Interviewer: The target is a DUF4123 domain-containing protein.

Target sequence: MNMDTSNPLPDKLAQPFDTRAGYQAAFSAIISQAGHTLLMCEKDFAEIDLGCKRNFDLLWAFFSQPSPGRLQLLMQDSDYLGRHCPRFMQLYDRFTHLIELRVIPEHLRQWQKGWVVSDHKSYLIRHHYDWYRGELANDPQIVALLRQQFATLWEQSTSSNALQRLDL

Starting binder: SREELRRARDFLRSYLGGREERLLEFLAGASVDEYRLFLIFVLPDSPEPPVYEVLEAMFRAIHVNGSIEPGRRILEAVLDVPD

The predicted pose of the binder on its target:
């Protein structure tokens, strides 16, 4: 518990980042913290590699638990995942029933933020797709609001056809 | 870059539109949680990283110093960035 009331700065409750490498590290960190649910919203996932060795291992462990984790992805464009993330596609093939992807329709793309929610307590956000400033924080109030935003977008988004190619 | 800073100035001029005192009063009265809610849900998305740097600097300066005036000076300096 933070007992220091003389420190009003958010850095004690958050891990800020402002570089691509910092963002990528925070992304792996929030995956590693997840017990049961991961919700991810990104433009196209081109700025991270979900299938890089570190993320592949973390997601494999997340899905392989006795009570398996579940992943939902929202994005504006699914081509990058399908064309350039073969290890992620291996995860999808192995854990098909635990991973769902949808594409946000064009008229609902007002938010240009990338964010991830882990369970009911942790969030990662970058404040605009064109750069790498944001934070990773444990804040159940903000997480609850982000989960509601995700659910609203999810209900109005459609499944990606890019991943259906793998049934051949 | 200097061009990014000028674009951030222009974003803030457009967004605030004479409501600079309201922003300063909000930041002075805001908890950390209220500030984060503002950044995520209220502030329009900006493609310019310096917008978020300026807001964080203002929030920190106000709360570290217990006074709105250091935040006001930061905001005025940014709004007065020359073309």

Designer: All the structures and binding effects discussed here are predictions, and none is measured.

Interviewer: What does D33T+E53D do to the binder?

Designer: D33, in binder helix 3, sits near the like charge of target D139, and E53, in helix 4, only brushes target R133. The mutant is expected to be a much stronger binder and becomes the template, the design to build on and compare against. T33 hydrogen-bonds to target D139 and rests against it and Q141, while D53 forms a salt bridge with target R133. In the binder's loop, S46 and E48 gain contacts with target H128 and W131, and D45 lets go of target Q112 and K113. Relieved repulsion and better charge pairing probably help, though neither mutation can be credited separately.

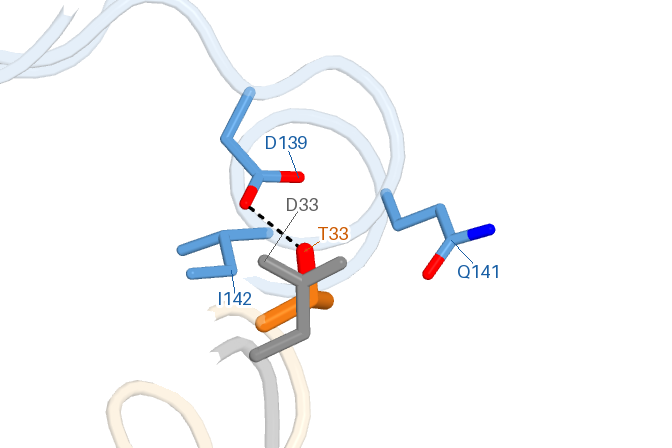
D33T, with the old side chain in gray, the new one in orange, and target D139, Q141 and I142 in blue. In every panel, a dashed line is a polar contact in that particular model; the discussion ignores those that don't recur across predictions.

Interviewer: How does F41I+V64L fare on that template?

Designer: F41, in helix 3, lies against target W111, L145 and L146; V64, in helix 4, has no lasting contact. This is a poorer predicted binder, so the template stays. I41 keeps only target L145, and binder I40 loses target W111 and Y123, despite gaining a backbone hydrogen bond to target K113. Isoleucine may be too short to span the hydrophobic patch that the ring covers.

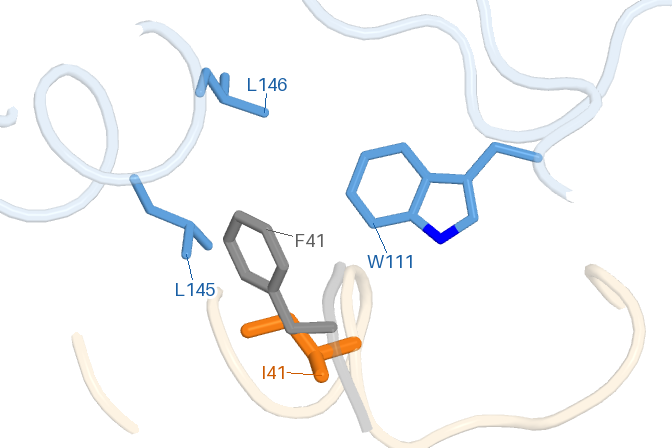
F41I beside target W111, L145 and L146.

Interviewer: And F41M+Y52Q?

Designer: That replaces both F41, on the same patch, and Y52, which reaches from helix 4 to target H127 and R133. The pair is computed to be highly unfavorable. No reliable binding arrangement emerges, so the new contacts are unknown. Flexible side chains may be poor substitutes for two broad aromatic surfaces.

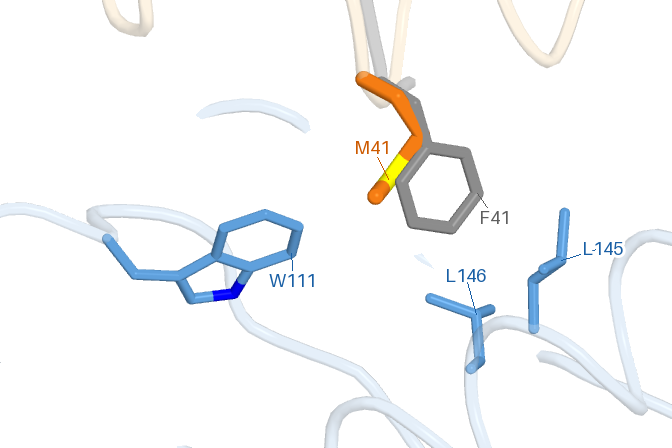
F41M with target W111, L145 and L146.

Interviewer: What about R36W+E48K?

Designer: R36, in helix 3, makes salt bridges with target D11 and D139 and leans on target I142. E48, in the loop, touches target W131. The mutant is predicted to bind far worse, and its position on the target is uncertain. Tryptophan cannot replace arginine's charge pairing, although reversing the charge at binder position 48 could also matter.

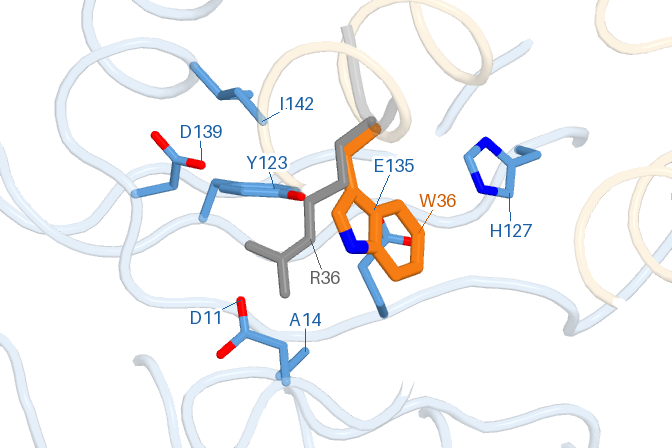
R36W, overlaid on the template's pose, near target D11, D139 and I142.

Interviewer: What happens with F41S+R60M?

Designer: F41 covers target W111, L145 and L146, whereas R60, in helix 4, just grazes target N7 and L9. These mutations are expected to reduce affinity sharply, and they yield no dependable complex. A small, polar serine would probably leave the hydrophobic patch uncovered, but the effect of R60M is mixed in.

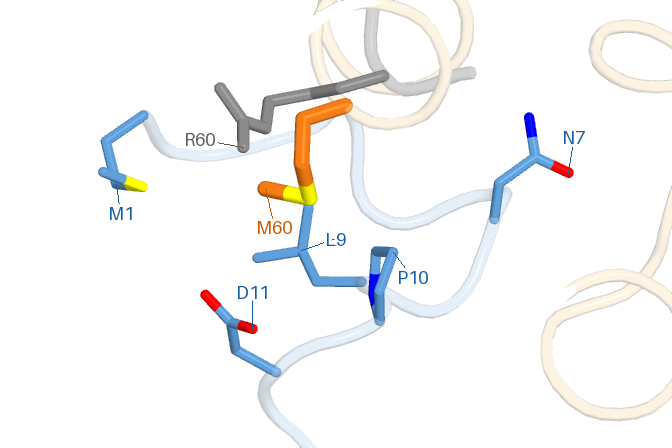
R60M near target N7, L9 and P10.

Interviewer: Suppose the mutations are R36M+Y52Q.

Designer: R36 pairs with target D11 and D139, and Y52 lies against target H127 and R133. The result is a much poorer predicted binder that cannot be placed with confidence. Methionine offers length without positive charge, and glutamine offers polarity without a ring, so either substitution or both could be responsible.

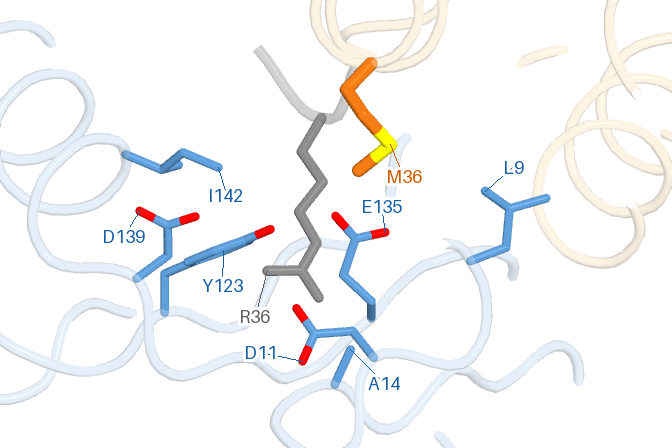
R36M, superimposed on the template's pose, with target D11, D139 and I142.

Interviewer: How does I40Q+V64E compare?

Designer: I40, in helix 3, nestles among target W111, Y123, I125 and I142, while V64 makes no consistent contact. This mutant is expected to be a far weaker binder. There is no trustworthy structure to inspect, but burying a polar amide among those largely nonpolar side chains is a plausible cost. The added charge at binder position 64 may contribute.

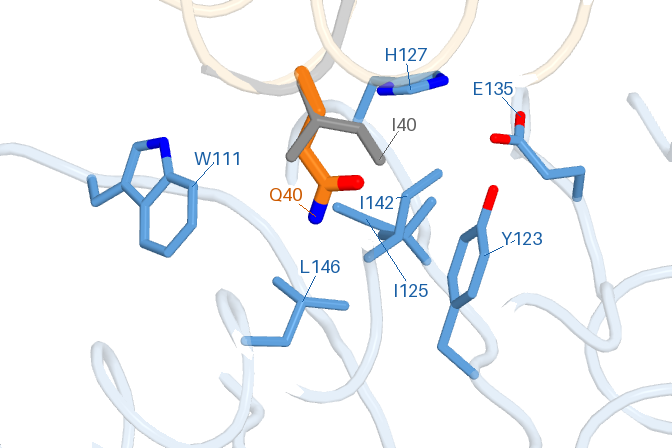
I40Q, laid onto the template's pose, among target W111, Y123, I125 and I142.

Interviewer: What is the prediction for Y52E+F59I?

Designer: Both positions are in helix 4, where Y52 meets target H127 and R133, and F59 meets target P8 and L9. The combination is computed to be strongly unfavorable, leaving the binding geometry unresolved. Glutamate could in principle attract target R133, but that apparently does not make up for removing two rings.

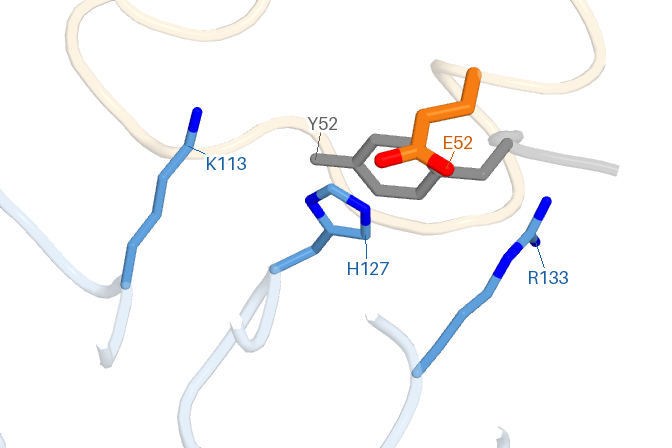
Y52E alongside target K113, H127 and R133.

Interviewer: And Y52S by itself?

Designer: This changes only the tyrosine resting on target H127 and R133. It is predicted to bind worse. S52 hardly reaches target R133; meanwhile, binder R36 loses its salt bridge to target D139, and binder I40 loses target Y123. The ring seems both to supply local packing and to help seat helix 3.

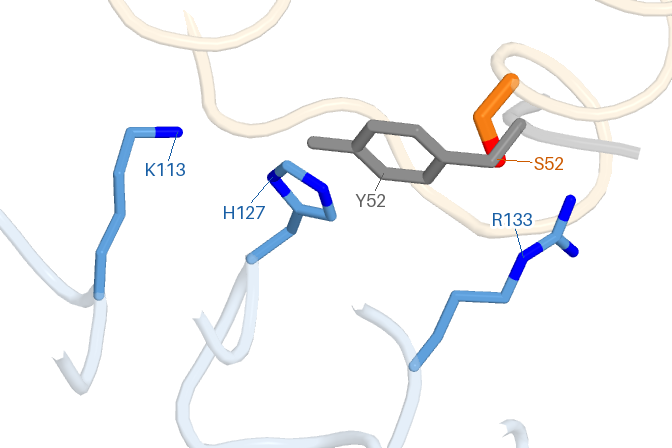
Y52S with target K113, H127 and R133.

Interviewer: What does P49V+Y52E give?

Designer: In helix 4, P49 sits against target W131 and R133, next to Y52 on target H127 and R133. The mutant is expected to be a much weaker binder, and it shifts on the target. V49 only skims target W131, and E52 keeps just target H127. Binder D45 picks up target Q112, K113 and H128, but binder S46 and E48 lose their packing, and binder E56 loses its salt bridge to target R133. The proline and tyrosine probably help hold this region in register.

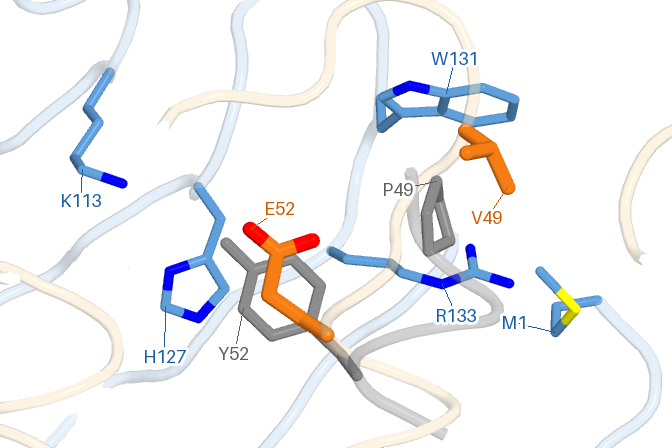
P49V+Y52E near target H127, W131 and R133.

Interviewer: How about I40T alone?

Designer: I40 is the residue tucked among target W111, Y123, I125 and I142. This mutation is expected to reduce affinity greatly, with no convincing bound arrangement. Threonine is branched like isoleucine but smaller and more polar, which suggests that the site needs a well-fitted hydrophobic side chain. The template still carries only D33T+E53D.

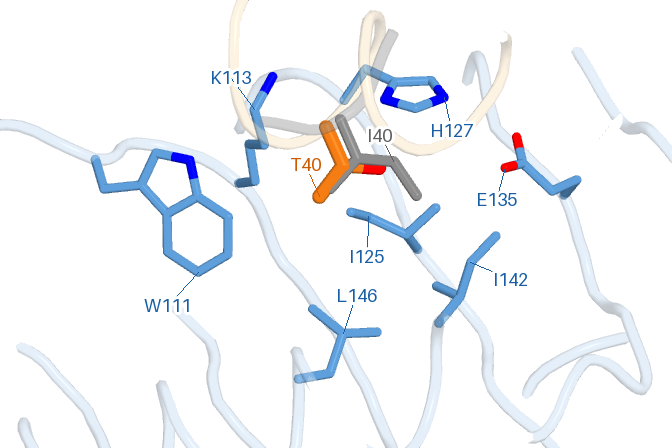
I40T among target W111, I125 and I142.

Interviewer: What comes of L39Y+D45Q?

Designer: L39, in helix 3, lightly touches target K113 and H127, and D45, in the loop, has no stable partner in this template. The mutant is a better predicted binder and becomes the new template. Y39 lies against target H127 and E135 and hydrogen-bonds to the latter, while Q45 also lacks a stable partner. The contacts point to tyrosine's ring and hydroxyl, but a benefit from removing the loop charge cannot be excluded.

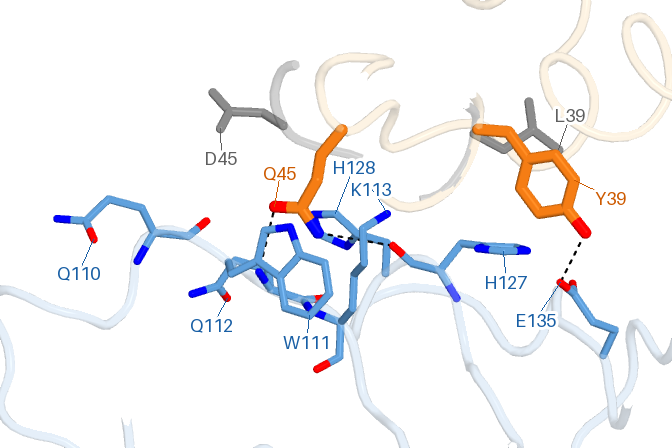
L39Y+D45Q with target K113, H127 and E135.

Interviewer: From there, what does T33S+R36Y do?

Designer: T33 hydrogen-bonds to target D139 and touches target Q141 and I142. R36 forms a salt bridge with that same aspartate and also meets target I142. The mutant is predicted to bind much worse and has no clear placement. Serine keeps a hydroxyl but drops a methyl group, and tyrosine drops the positive charge, so both packing and charge pairing may suffer.

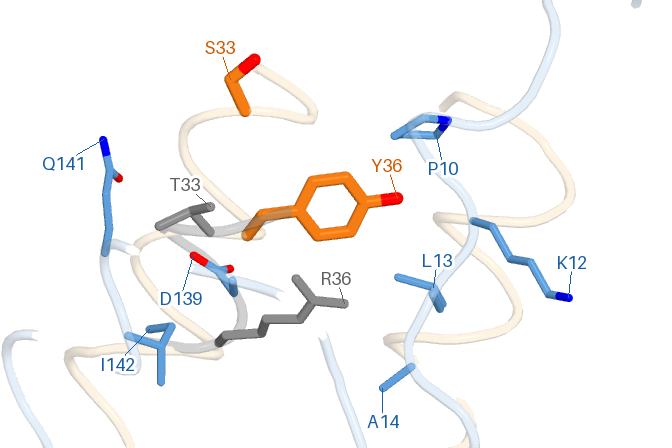
T33S+R36Y, overlaid on the template's pose, near target D139, Q141 and I142.

Interviewer: And I40M+E56I?

Designer: I40 contacts target W111, Y123 and I125, and E56, in helix 4, pairs with target R133. Together the mutations are computed to be very unfavorable, and the complex is too uncertain to describe. Isoleucine cannot make the salt bridge, and methionine, though hydrophobic, may have an unsuitable shape. Their shares cannot be separated.

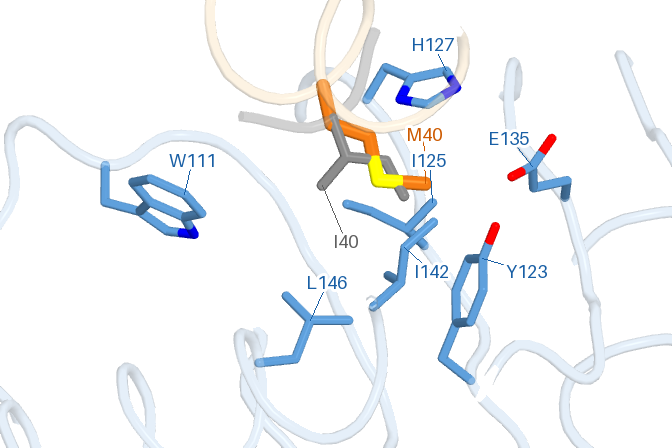
I40M beside target W111, Y123 and I125.

Interviewer: What does R60M do on its own?

Designer: In this template, R60 rests on target L13. The mutant is a far poorer predicted binder. M60 meets target P16 instead, and the binder moves: T33 loses its packing against target D139, Q141 and I142, while binder R36, L37 and I40 gain contacts with target E135, Q141 and I142, respectively. Arginine may help set the overall orientation. This also cautions against blaming serine alone in F41S+R60M.

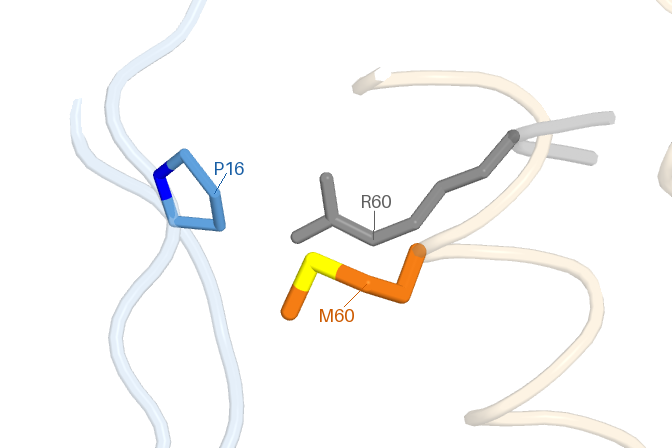
R60M beside target P16, with the old binder laid onto the new pose.

Interviewer: How does P47A fare?

Designer: P47, in the loop, makes only glancing contact with target W131. The mutation is expected to enhance affinity and joins the template. A47 touches that tryptophan just as lightly, but binder Q45 gains a hydrogen bond to the backbone of target Q110. Alanine's own contacts do not explain the gain; releasing proline's backbone constraint may let the loop settle better.

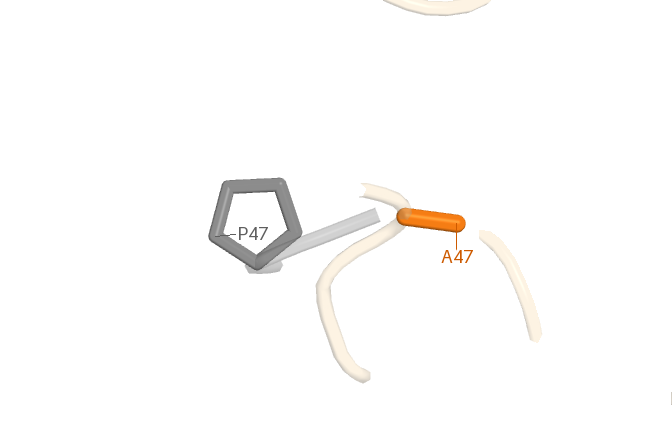
P47A, with the old binder laid onto the new pose and no target residue close enough to draw.

Interviewer: What about Q45M in that loop?

Designer: Q45 now hydrogen-bonds to the backbone of target Q110 and Q112 and lies against target W111 and K113. The mutant is predicted to bind about equally well, so the template keeps glutamine. M45 contacts target W111, Q112, K113 and H128, while binder F59 loses target L13. Broader packing may offset the missing hydrogen bonds.

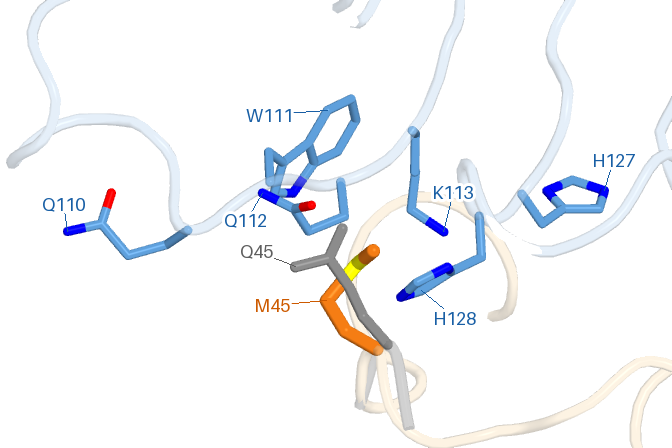
Q45M with target Q110, W111, Q112, K113 and H128.

Interviewer: And V64H?

Designer: V64, in helix 4, scarcely reaches target N7. The mutation is computed to be roughly neutral and is not carried forward. H64 only brushes target N7 and P8, probably too near the rim of the interface to make much difference.

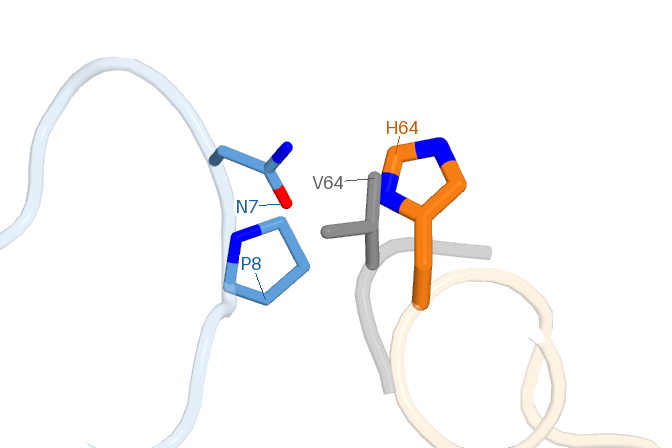
V64H near target N7 and P8.

Interviewer: Which design comes out best overall?

Designer: The template carrying D33T+L39Y+D45Q+P47A+E53D, which is expected to be a much stronger binder than the starting design.

Its sequence: SREELRRARDFLRSYLGGREERLLEFLAGASVTEYRLFYIFVLPQSAEPPVYDVLEAMFRAIHVNGSIEPGRRILEAVLDVPD

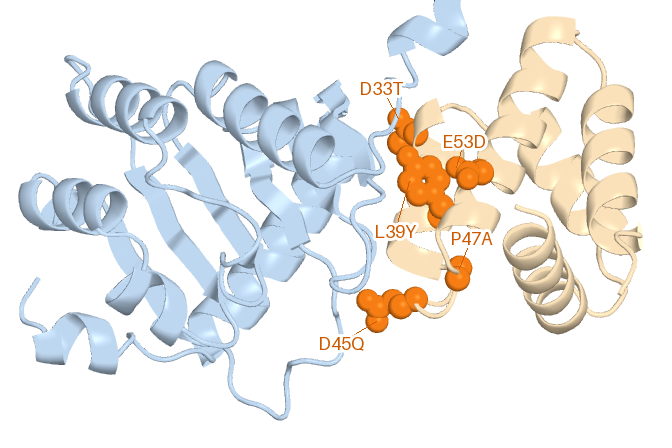
The whole final complex, with the target in pale blue, the binder in pale orange, and side chains that differ from the start as orange spheres.

Interviewer: What does this target want from a binder?

Designer: The predictions favor a hydrophobic center on binder helix 3: isoleucine at 40 against target W111, Y123 and I125, phenylalanine at 41 against target W111, L145 and L146, and leucine at 37 beside target I142 and L145. Around it, they favor partners for the target's acidic residues, with threonine at 33 and arginine at 36 engaging target D139, and tyrosine at 39 reaching target E135.

On helix 4, they favor tyrosine at 52 against target H127 and R133, proline at 49 beside target W131, and acidic side chains at 53 and 56 to pair with target R133. Binder F59 and R60 extend the interface to target L9, P10 and L13. In the binder's loop, alanine is preferred to proline at 47, and either glutamine or methionine suits 45. At the rim, binder position 64 accepts valine or histidine.

The predictions argue most directly against a smaller, polar side chain at binder position 40 or 52, and against methionine at 60. They also discourage replacing binder F41 or R36, or placing a negative charge beside target D139, though that advice rests on mutations made in pairs.